# Varying a minibinder against an IrrE N-terminal-like domain-containing protein

Our target was an IrrE N-terminal-like domain-containing protein.

Target sequence: MTISEIVKQYNIKLCEFSPDMWDRAGFYYPPLRTVYVNSALSEMEKKKVIYHELGHLNHDASQYDRRRELFEIQANREMIRSILEEEISEYDEEEIKDFNYVRFMEKYDLITALDEELVKEEFLKLIG

Starting binder sequence: GLSRRLKRILAELAEYVSPDTYEELRRRLGPENELVQELGRALSRGYDPEEWRRRNREAAKIMSPKMVRIIFRTLVEMEREEERERRRR

Structure prediction before any mutation:
């Protein structure tokens, strides 16, 4: 999906901000249902930020500090699942058998051992 | 003046803004800034320092001055759109 299609599907607003205002990638502001994303990011990077922030929608913010690591892992999992689902949605059986998680991770700049674990787990869930 | 919708959004924003963040906004934008004034009123109406700290012990709930300034730009755009709608009638 394009960013425009994601915004429409999730009924959220997307606003860009200049890197001169803030050097972070983005954030979500619930009262406006708006994801703010750094305008300097590539389209792929913006999409990752948007999916990550959408992964927090059901997190209880009052528990965030205590459960920060868990909530961030869950948001990254949802981002990975979303991108992976889009990537393989057009795959036939042979393409699924030939799925190369290393190439997928390189394409989307996913680099950590935890990212690798999440990719493998979410791929198995999607094909099962 | 600010619309009822914008005042409600600013009252909700006040739950994310520490006193230190508010004072930095006031310094950067000026005490006469309409959004700063309304945010200050919202903080004064519902602010209990001990309850605020209890509700906002999570670091992720506290917005930095830069995040609030980004949100303020959205609110300015919303006010301009509302003004345009009023003029078309």

Every structure here was a computed model, and every binding outcome was predicted from those models rather than measured.

## Round 1: I71T

Let's begin with I71T, in binder helix 5, which was predicted to perform far worse than our reference, the starting design. The isoleucine had rested against the target's aromatic F27, Y29 and Y36. With threonine, the binder could not be placed reliably, probably because a smaller side chain carrying a hydroxyl made a poor partner for those rings.

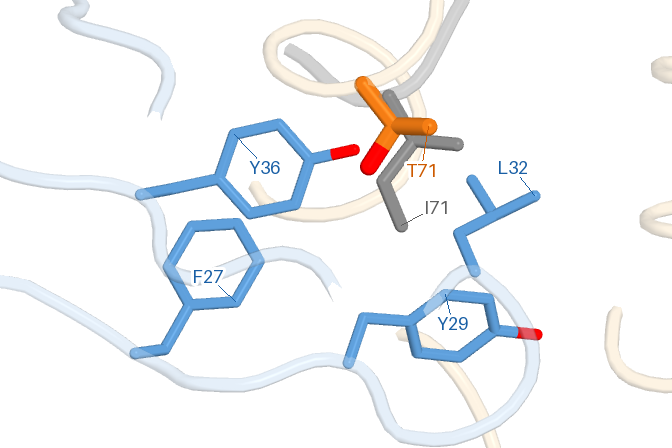
I71T beside target F27, Y29, L32 and Y36, with the old side chain in gray, the new one in orange and target residues in blue. Dashes in these pictures mark polar contacts in a single prediction; the text follows the consensus of the predictions, so the two can differ.

## Round 2: M78L

M78L, farther along helix 5, appeared inconsequential for predicted binding. Methionine had leaned on target L32, whereas the shorter leucine only grazed it. That contact seemed to matter little, and we kept the reference.

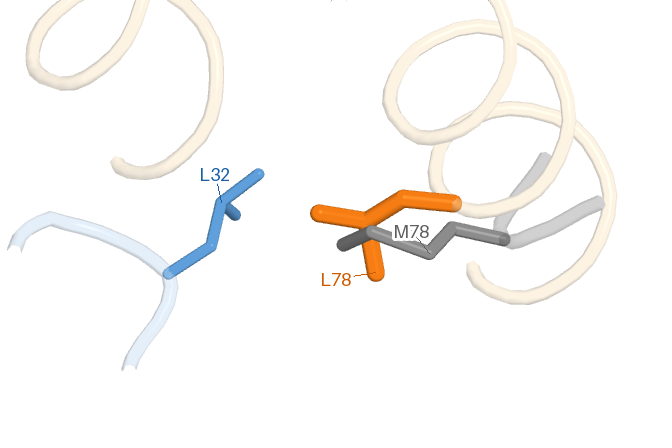
M78L beside target L32.

## Round 3: E58M

E58M, in helix 4, versus the reference: a predicted tie. Glutamate had skimmed target S62 and D65, and methionine stayed just as peripheral while also brushing target A61. Elsewhere, binder T74 slipped off target L32 at no evident cost. The reference stood.

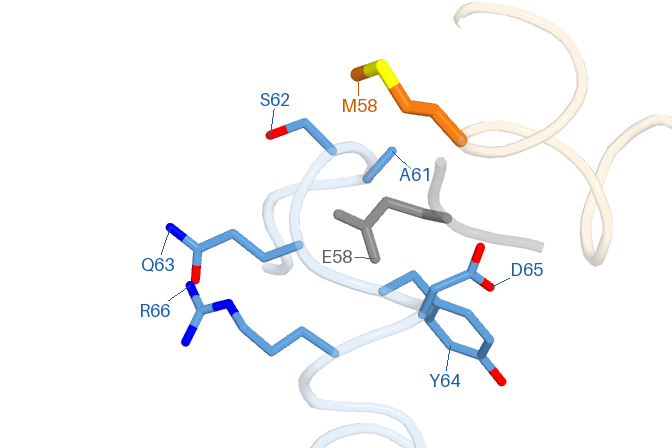
E58M near the target stretch from A61 to R66.

## Round 4: M67Y

Back in helix 5, the M67Y variant performed worse than the reference in the predictions. Tyrosine lay against target W22 and F27, as methionine had, but binder M63 lost its contact with target Y29. Perhaps the rigid ring disturbed its neighbours where a flexible chain had fitted comfortably.

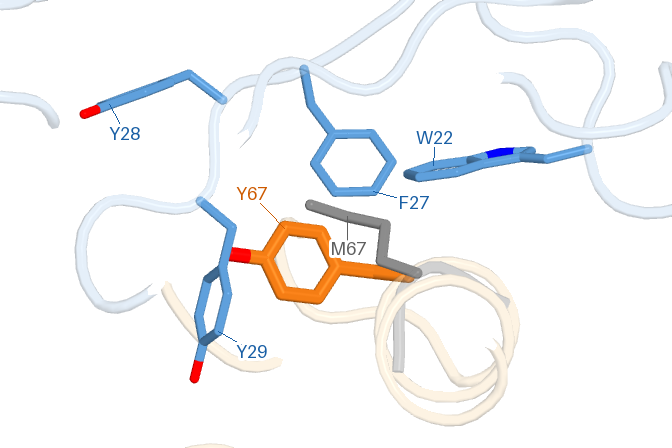
M67Y with target W22, F27, Y28 and Y29.

## Round 5: M63Y, M67L and L75W

Together, M63Y, M67L and L75W appeared severely detrimental to modelled binding. In the reference, the binder's loop residue M63 met target Y29, its M67 met target W22 and F27, and its L75, in helix 5, met target L32. The variant gave no trustworthy complex. The new aromatic rings may have crowded the interface, but we could not blame any one mutation.

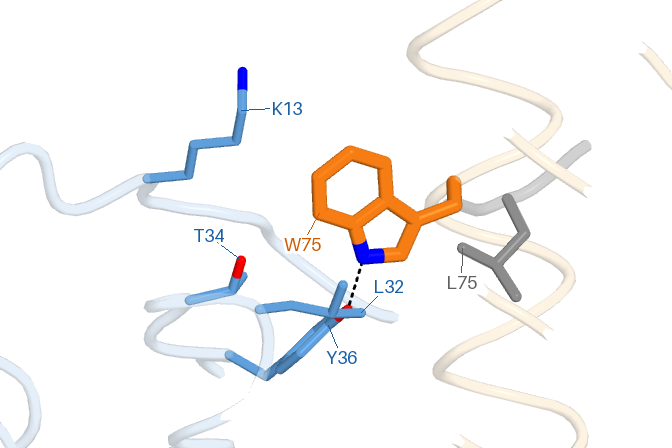
L75W with target K13, L32, T34 and Y36.

## Round 6: I9T, E58K and I70E

I9T, E58K and I70E versus the reference: a large predicted advantage to the reference. Binder I9, in helix 1, had touched target L32, and binder E58 had sat at the rim. Binder I70, in helix 5, had nestled among target F17, M21, W22, F27 and Y36.

No convincing arrangement emerged for the variant. Burying a charge among nonpolar groups is costly, so I70E was the natural suspect, although it was not tested alone.

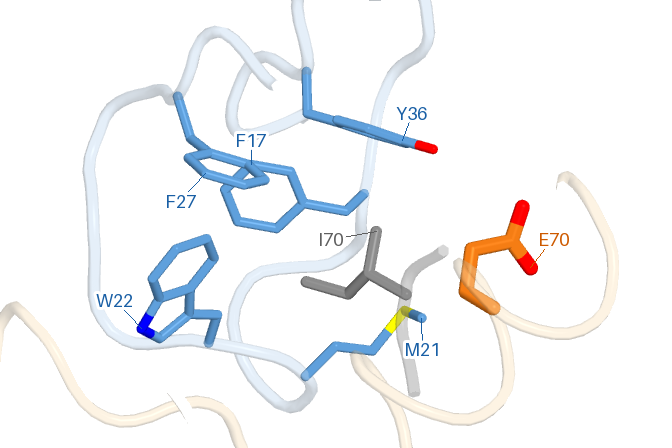
I70E among target F17, M21, W22, F27 and Y36.

## Round 7: L13A

The L13A variant, in helix 1, was computed to perform worse than the reference. Leucine had packed against target Y29 and made a backbone hydrogen bond to it; alanine hardly reached it.

Notice how far the effects spread. Binder E12 gave way to binder Y16 at target P31, while binder T74 gained target C15 but lost target L32 and its hydrogen bond to target Y36. Leucine's bulk may have helped seat the whole binder.

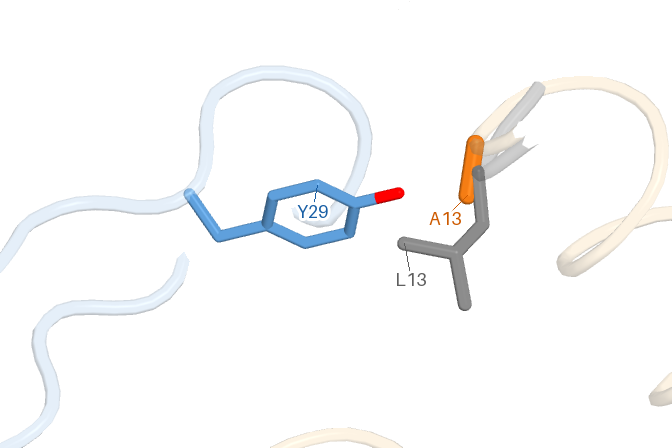
L13A beside target Y29.

## Round 8: I70W

I70W appeared highly detrimental to predicted binding. Isoleucine had fitted the target's largely aromatic cluster around W22 and F27, but tryptophan left the binder without a dependable placement. This mutation came alone, so it told us more: being hydrophobic was apparently not enough here, and size and shape probably mattered too.

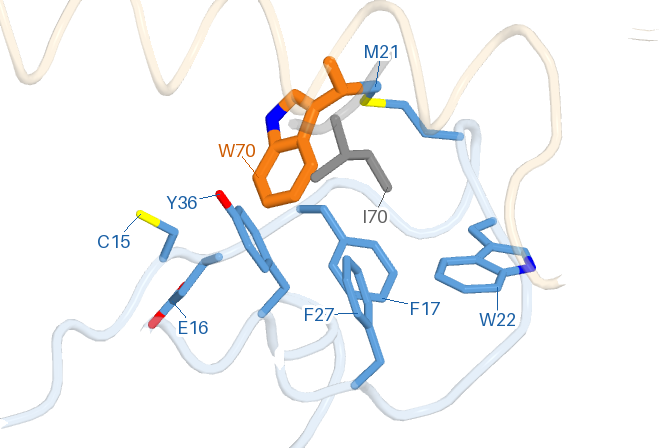
I70W with target residues including F17, M21, W22, F27 and Y36.

## Round 9: A59Y, K61Q and M67E

Setting A59Y, K61Q and M67E against the reference gave a predicted tie. In binder helix 4, A59 had grazed target D65, and tyrosine settled against target S62. The binder's loop position 61 still only skimmed target A61.

Glutamate at binder position 67 kept methionine's contacts with target W22 and F27, perhaps by laying its methylene groups on the rings with its charge toward water. None of these mutations was carried forward.

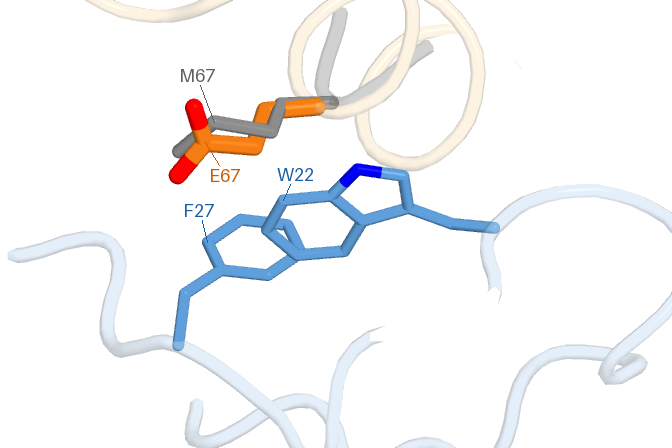
M67E beside target W22 and F27.

## Round 10: A60L

A60L, in a binder loop, appeared to make no difference to computed binding. Alanine had rested on target Y64, and leucine rested on target D65 instead. It looked like an even trade, and the reference stayed.

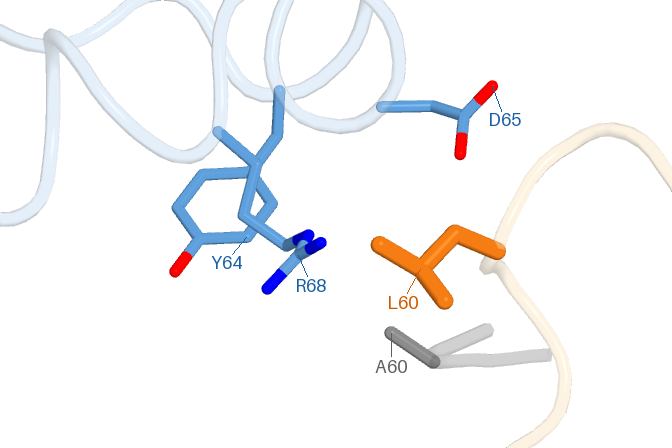
A60L near target Y64, D65 and R68, with the old binder laid onto the new pose.

## Round 11: I9E, L13H and L75V

The variant carrying I9E, L13H and L75V was predicted to perform worse than the reference. Binder I9 and L75 had both met target L32, and binder L13 had engaged target Y29. The new complex was too uncertain for us to read its contacts. Added charge, added polarity and a shorter side chain could each have eroded that hydrophobic packing.

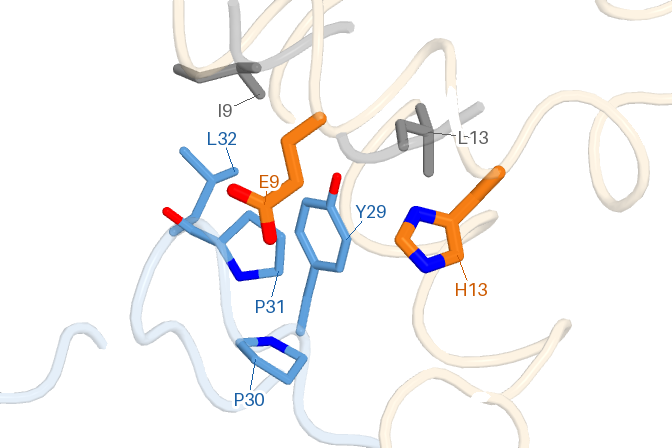
I9E and L13H near target Y29, P30, P31 and L32, with the variant laid onto the earlier design's pose.

## Round 12: A59L

A59L appeared neutral for modelled binding. Alanine had only brushed target D65, and leucine found no lasting partner. Binder E12 and M78 also came away from target P31 and L32, respectively, suggesting that those contacts were dispensable. We kept the reference.

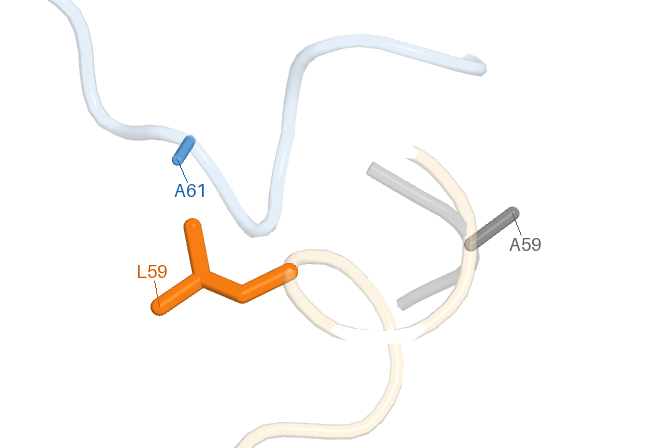
A59L near target A61, with the old binder laid onto the new pose.

## Round 13: K66F

K66F, in helix 5, versus the reference: level in the predictions. Lysine and phenylalanine both lay against target W22, while binder T74 and M78 lost target L32 in the variant. Lysine's hydrocarbon stem may already have supplied what that ring needed, and the mutation was not retained.

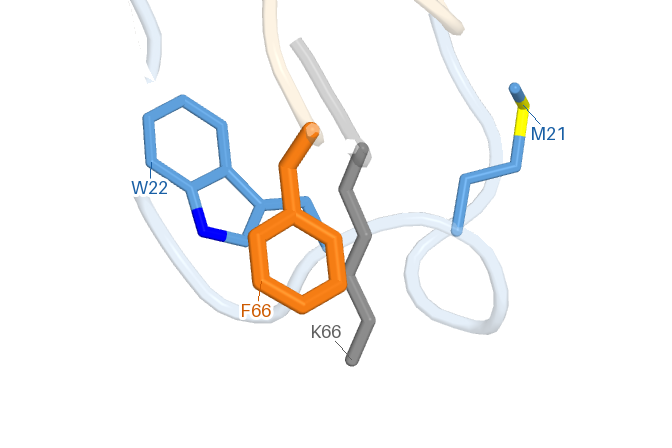
K66F beside target M21 and W22.

## Round 14: T74H

The T74H variant, in helix 5, was predicted to perform far better than the reference. Threonine had touched target L32 and hydrogen-bonded to target Y36. Histidine kept a hydrogen bond to that tyrosine and packed against the target's strand residues C15, T34 and Y36. Its flat, polar ring plausibly covered a surface that threonine was too short to span.

Around it, binder Y16 gained target P31, binder K61 gained target Y64 and binder M63 gained target F27, although binder M78 left target L32. This variant became the reference.

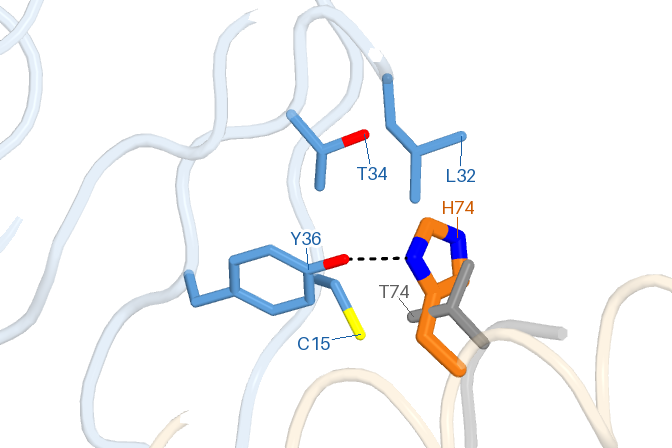
T74H with target C15, L32, T34 and Y36.

## Round 15: A59L, K66I and I70K

On that background, A59L, K66I and I70K appeared strongly detrimental to predicted binding. Binder A59 had been peripheral, binder K66 had met target W22, and binder I70 had filled the target's aromatic cluster. The variant could not be positioned with confidence. Since A59L and a different mutation at 66 had been tolerated earlier, the charge at 70 was the likeliest cause, though an unproven one.

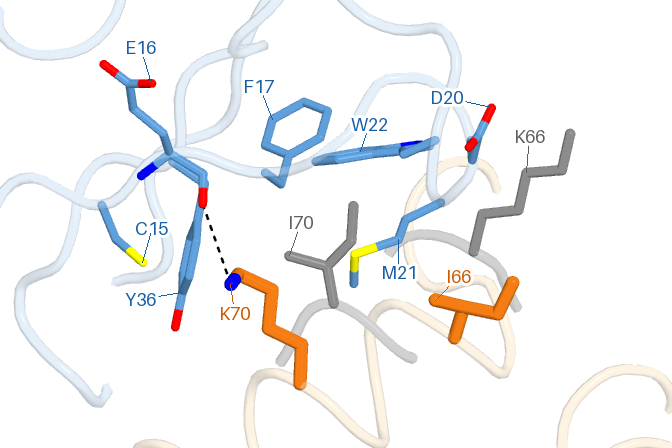
I70K and K66I with target residues including F17, M21, W22 and Y36.

## Round 16: R57V, A59Q and M67K

R57V, A59Q and M67K versus the reference: a computed tie. In binder helix 4, position 57 lost its faint contact with target D65, and position 59 remained marginal. Lysine at 67 still lay on target W22 and F27, as glutamate had, suggesting that a flexible stem mattered more than charge.

Binder L13 lost its backbone hydrogen bond, and binder K61 and M63 lost their newly gained contacts, with no net penalty. The reference was unchanged.

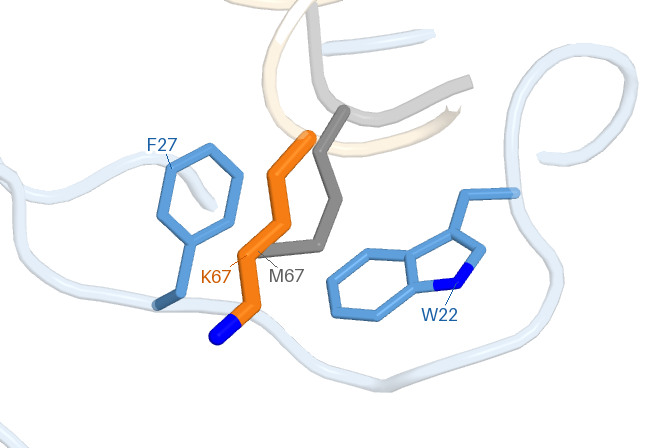
M67K beside target W22 and F27.

## Round 17: E12D

E12D, in helix 1, appeared inconsequential for predicted binding. Both acids merely skimmed target Y29 and P31, which may explain why length mattered so little. Binder M78 regained target L32, while binder L13 lost its backbone hydrogen bond and binder Y16 and K61 left target P31 and Y64. The reference held.

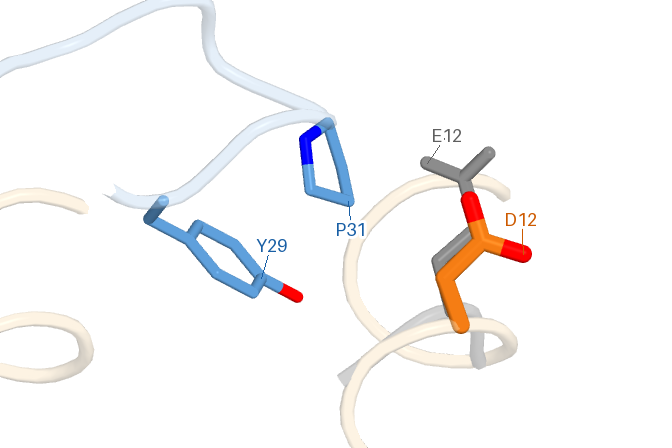
E12D beside target Y29 and P31.

## Round 18: E12D, Y47E and M67Q

The variant with E12D, Y47E and M67Q was predicted to perform better than the reference, and replaced it. Binder position 12 stayed peripheral, and its loop position 47 had no stable target contact before or after. Glutamine at 67 preserved the packing against target W22 and F27, while binder K61 lost target Y64.

These contacts did not explain the gain. E12D alone had tied, which pointed toward Y47E, M67Q or the combination.

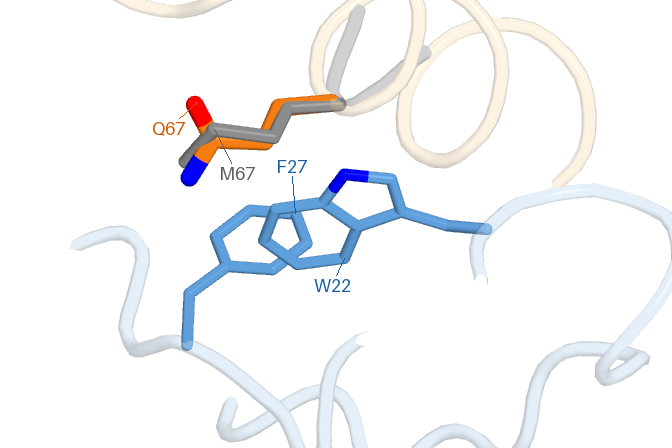
M67Q beside target W22 and F27.

## What the predictions favored

The best design carried E12D, Y47E, M67Q and T74H, and its predicted binding was far better than that of the start.

Final binder sequence: GLSRRLKRILADLAEYVSPDTYEELRRRLGPENELVQELGRALSRGEDPEEWRRRNREAAKIMSPKQVRIIFRHLVEMEREEERERRRR

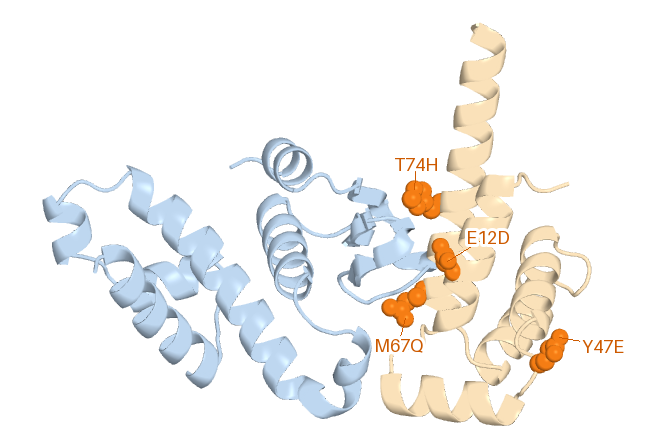
The whole final complex, with the target in pale blue, the binder in pale orange and the side chains that differ from the start as orange spheres.

So what did this target want? The predictions favored isoleucines at binder positions 70 and 71, against the target surface formed by F17, M21, W22, F27, Y29 and Y36. They favored leucine at binder position 13 against target Y29, and histidine at binder position 74, combining packing on the target's strands with a hydrogen bond to its Y36.

Binder position 67 seemed to suit a flexible, unbranched side chain, whether nonpolar, polar or charged. Binder positions 12, 57 to 61, 66 and 78 tolerated change, and adding hydrophobic bulk there brought no predicted benefit.

Finally, the predictions argued against large rings at binder positions 67 and 70, a small polar residue at 71 and truncation at 13. Charge at 70 also looked like something to avoid, although that evidence came only from combined mutations.